Residue replacements in a minibinder against a Flavobacteriales RNA polymerase sigma factor

Target, an RNA polymerase sigma factor from Flavobacteriales (possibly a single domain): MDDSIIEHFRHGDEDKAFRLLISTYQERLYHHIRRMVRSHDDTDDILQNTFIKAFKGMGRFRGESRLYSWLYRIATNETYTFLEKRKRTQDTIPFDTSEVDRAENDGPDGDEIMKRLLLAVSLLPEKQQLVFQLKYFEELKYEEISEVTGTSVGALKSSYHIAVKKIEKSLQADRTF

Starting minibinder: MRREIERKVRRLARRPRPNESNFSLAFKLFKAAKREDGGDSELAKEVVLLLMRLSGRYRAWRR

The two are predicted to dock like this:
């Protein structure tokens, strides 16, 4: 699919390329961003900005990474730009899991487990949060995460291992179900 | 014209049937909106939301 998108751009079929880009990636990118900002409206805003930047940057894309990794890098950077702006203008609102999507639970136990996991992730250092998001939730390979973050595979493996241990300890200390 | 682009965007957004023809129309509006924004991307963002709706089952997975 990525090769088809790139070919359409190179042949001047920009509307086809952008349609395939959006249809292929909008759901996955939405969920990635949504886990980082916890608001539907903010997620939609960041995702819109992501696609605008992807369109502007596609002509300069040279295949130096996977298209997929390049898109995740844009989405991640847009999310951090948004969060940084929020910190400067909203220094009284702490990180809050109250906006975790409870309407999507498949049962009380499932919702509670996900809520506890997301809280545990939120307590990690920022770089460990990102590695966990990309590896556990988005199921990226370490090589793809390296393309997104610019961090070596070895350092990513170590960071993910540490993040998993911290999350496991946090969940055990909190309570059992 | 910014207002003309806005009117066309809102008309298409009222019934956003996902098909290739509607996407191509919205994509032309996206390119026009970028040209008219003068560094403000709010109209372009509105059109990107329309493109997202035209690309599939937008509401089914937004939760």
């Amino acid at each position: 699919m990525d090769d088809s998108i790139i070919e359409h751009f190179r042949h001047g079929d920009e509307d086809k390329a952008f349609r395939l880009l959006i249809s292929t990636y909008q759901e996955r990118l939405y969920h990635h961003i949504r886990r980082m900002v916890r608001s539907h409206d903010d997620t939609d805003d960041i995702l819109q900005n992501t696609f605008i930047k992807a369109f502007k940057g596609m002509g300069r894309f040279r295949g130096e990474s996977r298209l997929y990794s390049w898109l995740y890098r844009i989405a991640t950077n847009e999310t951090y730009t948004f969060l940084e702006k929020r910190k400067r203008t909203q220094d009284t609102i702490p990180f809050d899991t109250s906006e975790v999507d409870r309407a999507e639970n498949d049962g009380p136990d499932g919702d509670e487990i996900m809520k506890r996991l997301l809280l545990a992730v939120s307590l990690l250092p920022e770089k460990q949060q990102l590695v966990f998001q990309l590896k556990y939730f988005e199921e990226l390979k370490y090589e793809e995460i390296s393309e997104v973050t610019g961090t070596s595979v070895g350092a990513l493996k170590s960071s993910y291992h540490i993040a998993v241990k911290k999350i496991e300890k946090s969940l055990q200390a909190d309570r059992t179900f | 014209m910014r207002r003309e682009i806005e009117r066309k965007v809102r008309r298409l957004a009222r019934r956003p049937r996902p098909n290739e023809s509607n996407f191509s129309l919205a994509f032309k509006l996206f390119k026009a909106a970028k040209r008219e924004d003068g560094g403000d991307s709010e109209l372009a963002k509105e059109v990107v939301l329309l493109l997202m709706r035209l690309s599939g089952r937008y509401r089914a997975w937004r939760r």

All structures and binding outcomes below were computed predictions, not measurements.

1. The binder replacement F23->Y was predicted to leave binding about unchanged, and the starting design remained the running best. On helix 2, phenylalanine had rested against target F18, R19 and I22. Tyrosine met target D15 and R19 and hydrogen-bonded to the R19 backbone, perhaps offsetting the lost hydrophobic contact.

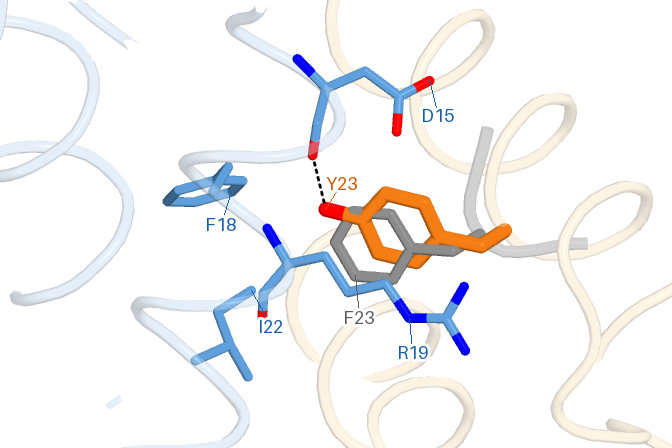
F23->Y, with the old side chain in gray, the new one in orange and target D15, F18, R19 and I22 in blue. In every panel, a dashed line is a polar contact in that particular model; the text goes by what most predictions agree on, which may be fewer bonds.

2. K34->L was predicted to boost binding and was carried forward. Both side chains reached from helix 2 to target F55, and binder F30 gained contact with target F18. An uncharged, hydrophobic leucine probably suited the aromatic surface better than lysine did.

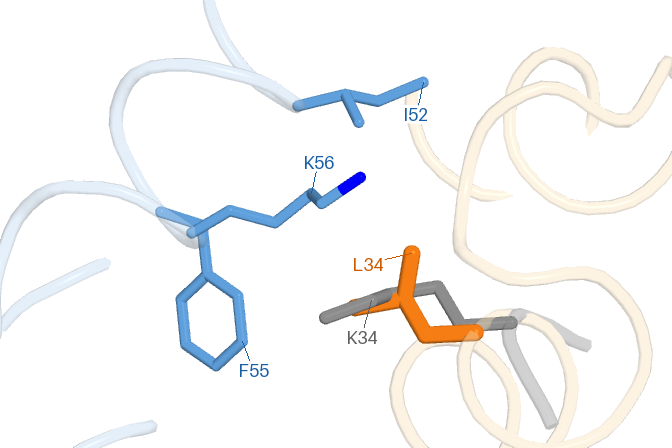
K34->L beside target I52, F55 and K56.

3. The variant with K31->Y and R62->F was predicted to bind much more weakly and was discarded. On helix 2, position 31 exchanged a salt bridge with target E14 for contact with target F55. On helix 4, position 62 kept target Y30 and reached H40 but lost its bridge to D44. Either missing charge pair could have contributed.

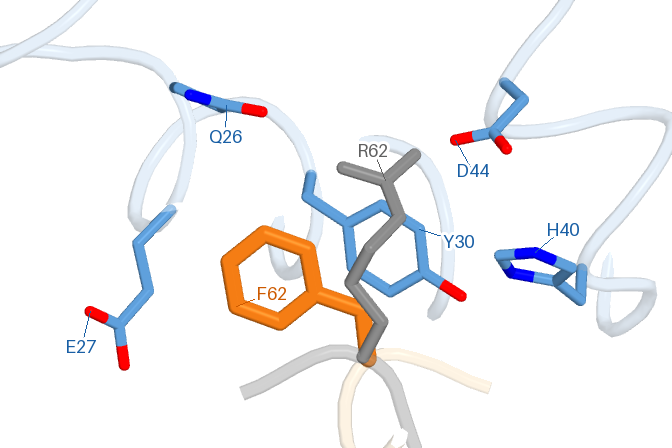
R62->F near target Y30, H40 and D44.

4. K31->G with M52->L was predicted to diminish binding sharply, and neither was kept. Glycine, which also tends to destabilize helices, gave up the bridge to target E14. On helix 3, leucine retained target I22 and F51 but lost L47 and the backbone hydrogen bond to Q26. Two large setbacks now shared the removal of binder K31, although neither isolated it.

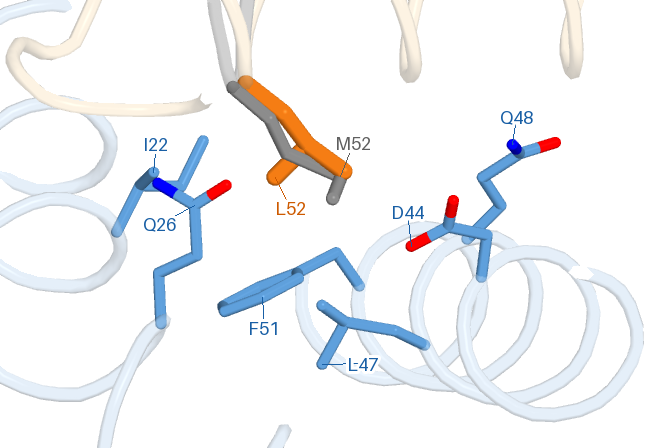
M52->L among target I22, Q26, L47 and F51.

5. R62->A made little difference to predicted binding and was not adopted. Alanine lost both the contact with target Y30 and the salt bridge to target D44. These interactions therefore appeared dispensable, which pointed toward position 31 in variant 3, though a penalty specific to phenylalanine remained possible.

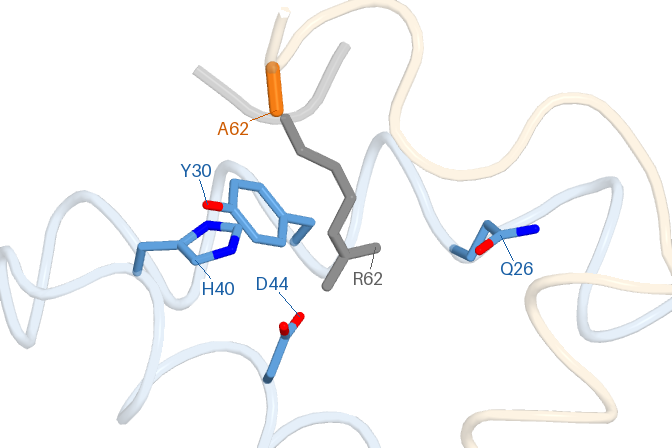
R62->A with target Q26, Y30, H40 and D44.

6. Combining M52->L and W61->Y left predicted binding similar, so the running best stood. Leucine lay against target Q26, L47 and F51 without the backbone hydrogen bond. On helix 4, tyrosine kept tryptophan's contacts with target Q26, E27 and Y30 and added a hydrogen bond to Q26. Unless tyrosine masked a cost, leucine was tolerated, further implicating the loss of binder K31 in variant 4.

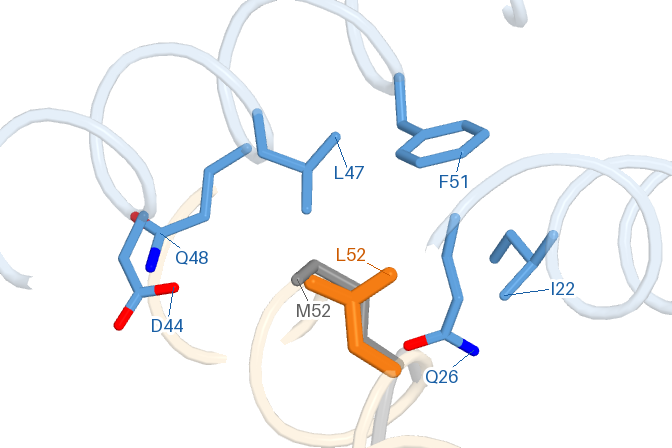
M52->L facing target Q26, L47, Q48 and F51.

7. L49->R was predicted to be roughly neutral and was set aside. Either side chain on helix 3 lay against target Q48, and the added charge found no salt bridge. Binder S55 lost a hydrogen bond to target Q26 without evident cost.

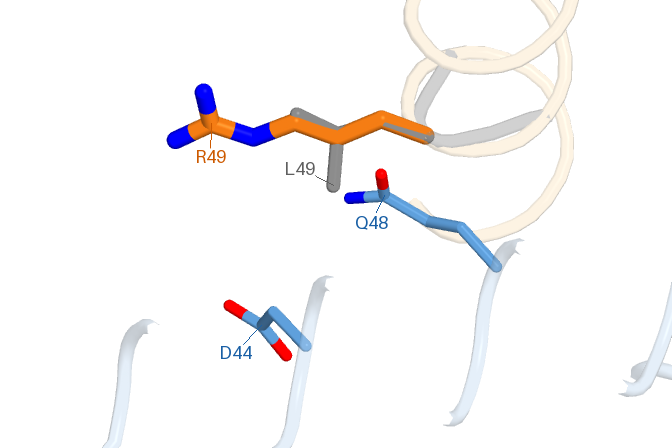
L49->R next to target D44 and Q48.

8. The variant carrying V48->I and W61->F was predicted to bind about as tightly as the running best, which was retained. On helix 3, isoleucine added target F18 to valine's contacts with Q48, F51 and I52. Phenylalanine met the same target residues as tryptophan, suggesting that position 61 did not need the larger ring system.

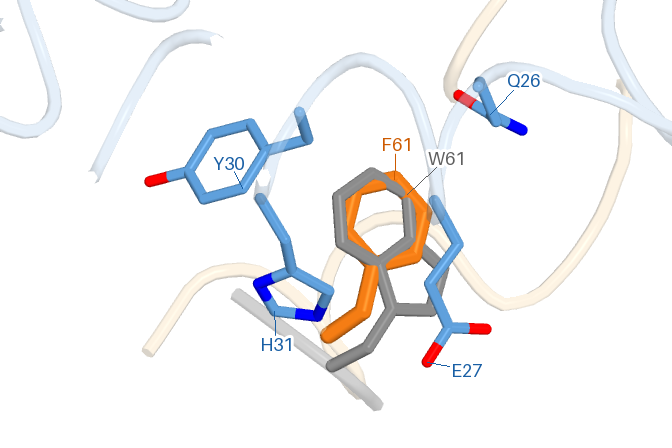
W61->F alongside target Q26, E27, Y30 and H31.

9. F30->L with Y58->F scarcely altered predicted binding, and neither was carried forward. On helix 2, leucine kept target F55 but no longer reached F18 or I52. On helix 4, tyrosine had only grazed target Q26 and D44, so its hydroxyl probably offered little. The contacts did not explain why reduced packing at position 30 was tolerated.

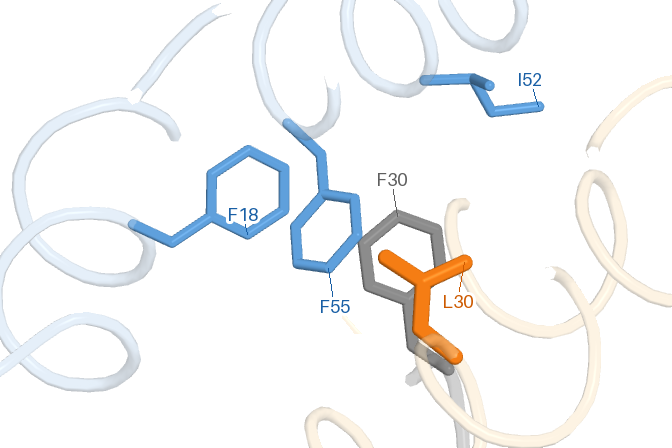
F30->L near target F18, I52 and F55.

10. K45->R had no appreciable effect on predicted binding and was not kept. On helix 3, lysine had formed a salt bridge with target D45 and touched N49 and I52, whereas arginine met only target Q48. This bridge also seemed expendable.

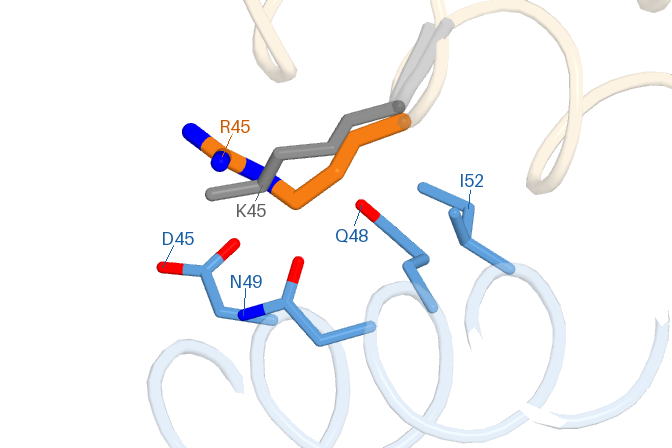
K45->R beside target D45, Q48, N49 and I52.

11. With F23->L and G39->L, predicted binding stayed level and the running best was unchanged. Leucine at position 23 kept target R19 but lost I22, while leucine in the loop at position 39 settled against target K56, which glycine had merely brushed. The effects may have cancelled, or both may have been small.

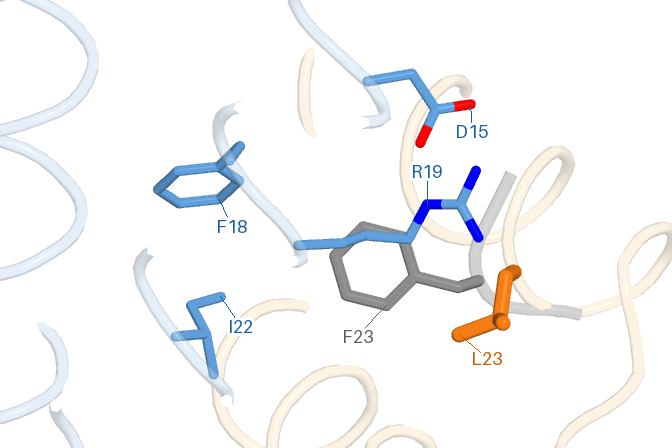
F23->L with target D15, F18, R19 and I22.

12. F27->K was predicted to diminish binding greatly and was rejected. From helix 2, phenylalanine had spanned target E14, D15, F18 and F55. Lysine formed salt bridges to both acids but lost F55, while binder L34 and L51 lost contact with target F55 and F18, respectively. The new charge pairs apparently could not replace a ring that supported the surrounding hydrophobic packing.

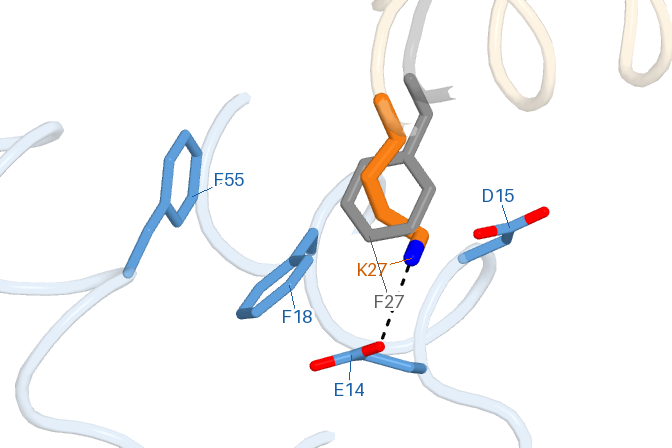
F27->K among target E14, D15, F18 and F55.

13. The variant with E20->D and L34->E was predicted to bind more weakly and was dropped. On helix 2, the shorter aspartate preserved the salt bridge to target R19 but lost the accompanying packing. Glutamate at position 34 left target F55 and only skimmed K56. This fitted the hydrophobic preference inferred from variant 2, although position 20 may have contributed.

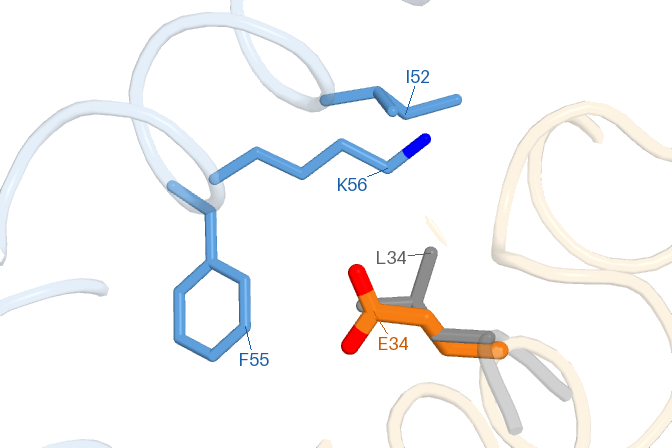
L34->E near target I52, F55 and K56.

14. The variant combining A44->L and W61->I was predicted to bind more tightly and became the running best. Position 44 on helix 3 still only grazed target I52, and isoleucine kept tryptophan's contacts with target Q26, E27 and Y30. Elsewhere, binder K31 gained packing against target F55 and binder M52 against target Q26 and Q48, while binder F30 lost target I52. A subtle resettling of the interface may have helped, but neither replacement could be credited alone.

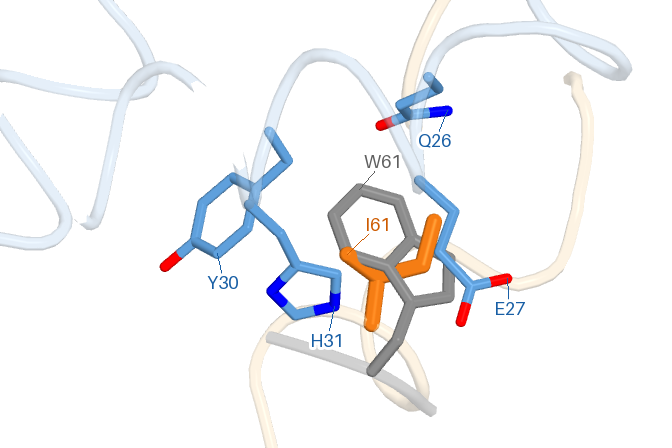
W61->I facing target Q26, E27, Y30 and H31.

15. S55->T left predicted binding essentially as it was and was not adopted. On helix 3, threonine preserved serine's hydrogen bond to target Q26 and added contact with I22 and S23. The extra methyl group seemed to fit without offering much benefit.

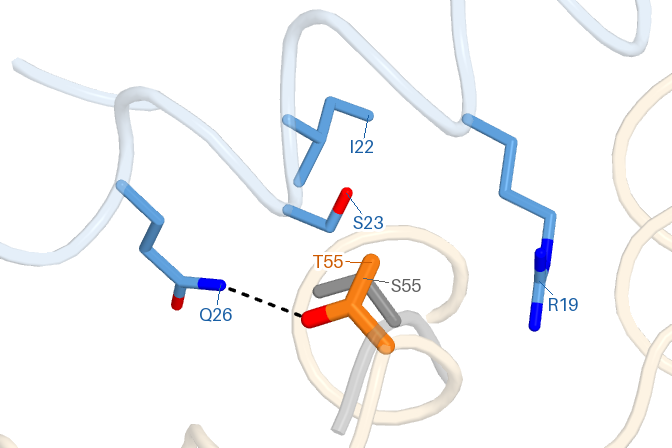
S55->T beside target I22, S23 and Q26.

16. Together, F23->P and I61->L were predicted to diminish binding severely, and both were discarded. Proline kept target R19 but lost I22, while leucine met the same target residues as isoleucine. Because variants 1 and 11 had tolerated losing that I22 contact, distortion of helix 2 by proline, which lacks a backbone amide hydrogen, was a more plausible cause. An effect of position 61 could not be excluded.

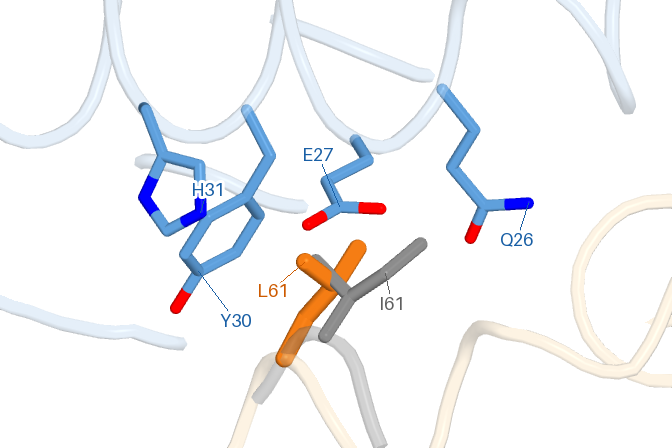
I61->L alongside target Q26, E27, Y30 and H31.

17. L51->M was predicted to have little effect on binding and was not retained. Both side chains on helix 3 rested against target F18, which apparently accepted either hydrophobic shape.

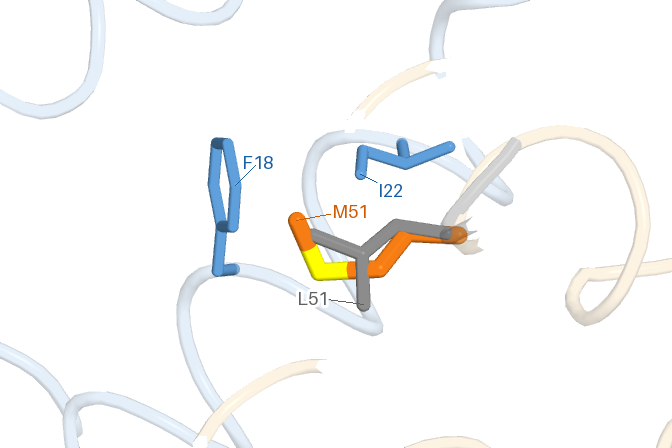
L51->M next to target F18 and I22.

The overall best was variant 14, which carried K34->L, A44->L and W61->I and was predicted to bind more tightly than the starting design, with a confidently modelled interface.

Final sequence: MRREIERKVRRLARRPRPNESNFSLAFKLFKAALREDGGDSELLKEVVLLLMRLSGRYRAIRR

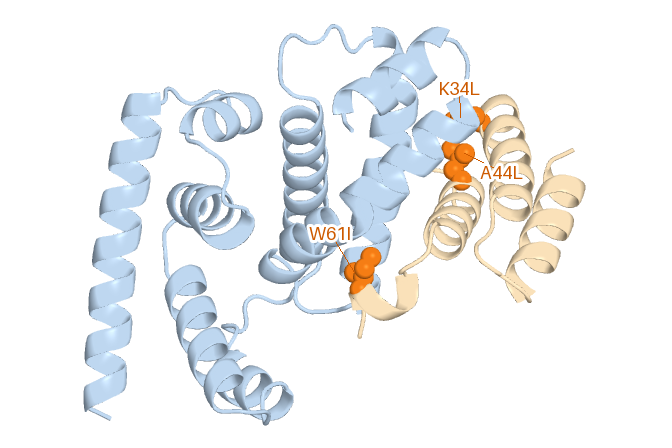
The final complex, with the target in pale blue, the binder in pale orange and side chains differing from the start as orange spheres.

Overall, the predictions favored hydrophobic cover over target F18 and F55, most clearly phenylalanine at binder position 27 and leucine at 34. They also favored keeping binder K31 opposite target E14, although that evidence came only from paired replacements. Nonpolar side chains at binder positions 48, 51 and 52 covered target F18, L47, F51 and I52 and tolerated conservative changes. Leucine at 44 and isoleucine at 61 were favored as a pair, with no aromatic ring needed at 61. The salt bridges from binder K45 and R62 appeared individually optional. The changes to avoid were charged residues at 27 or 34, removal of K31 and, less certainly, proline at 23.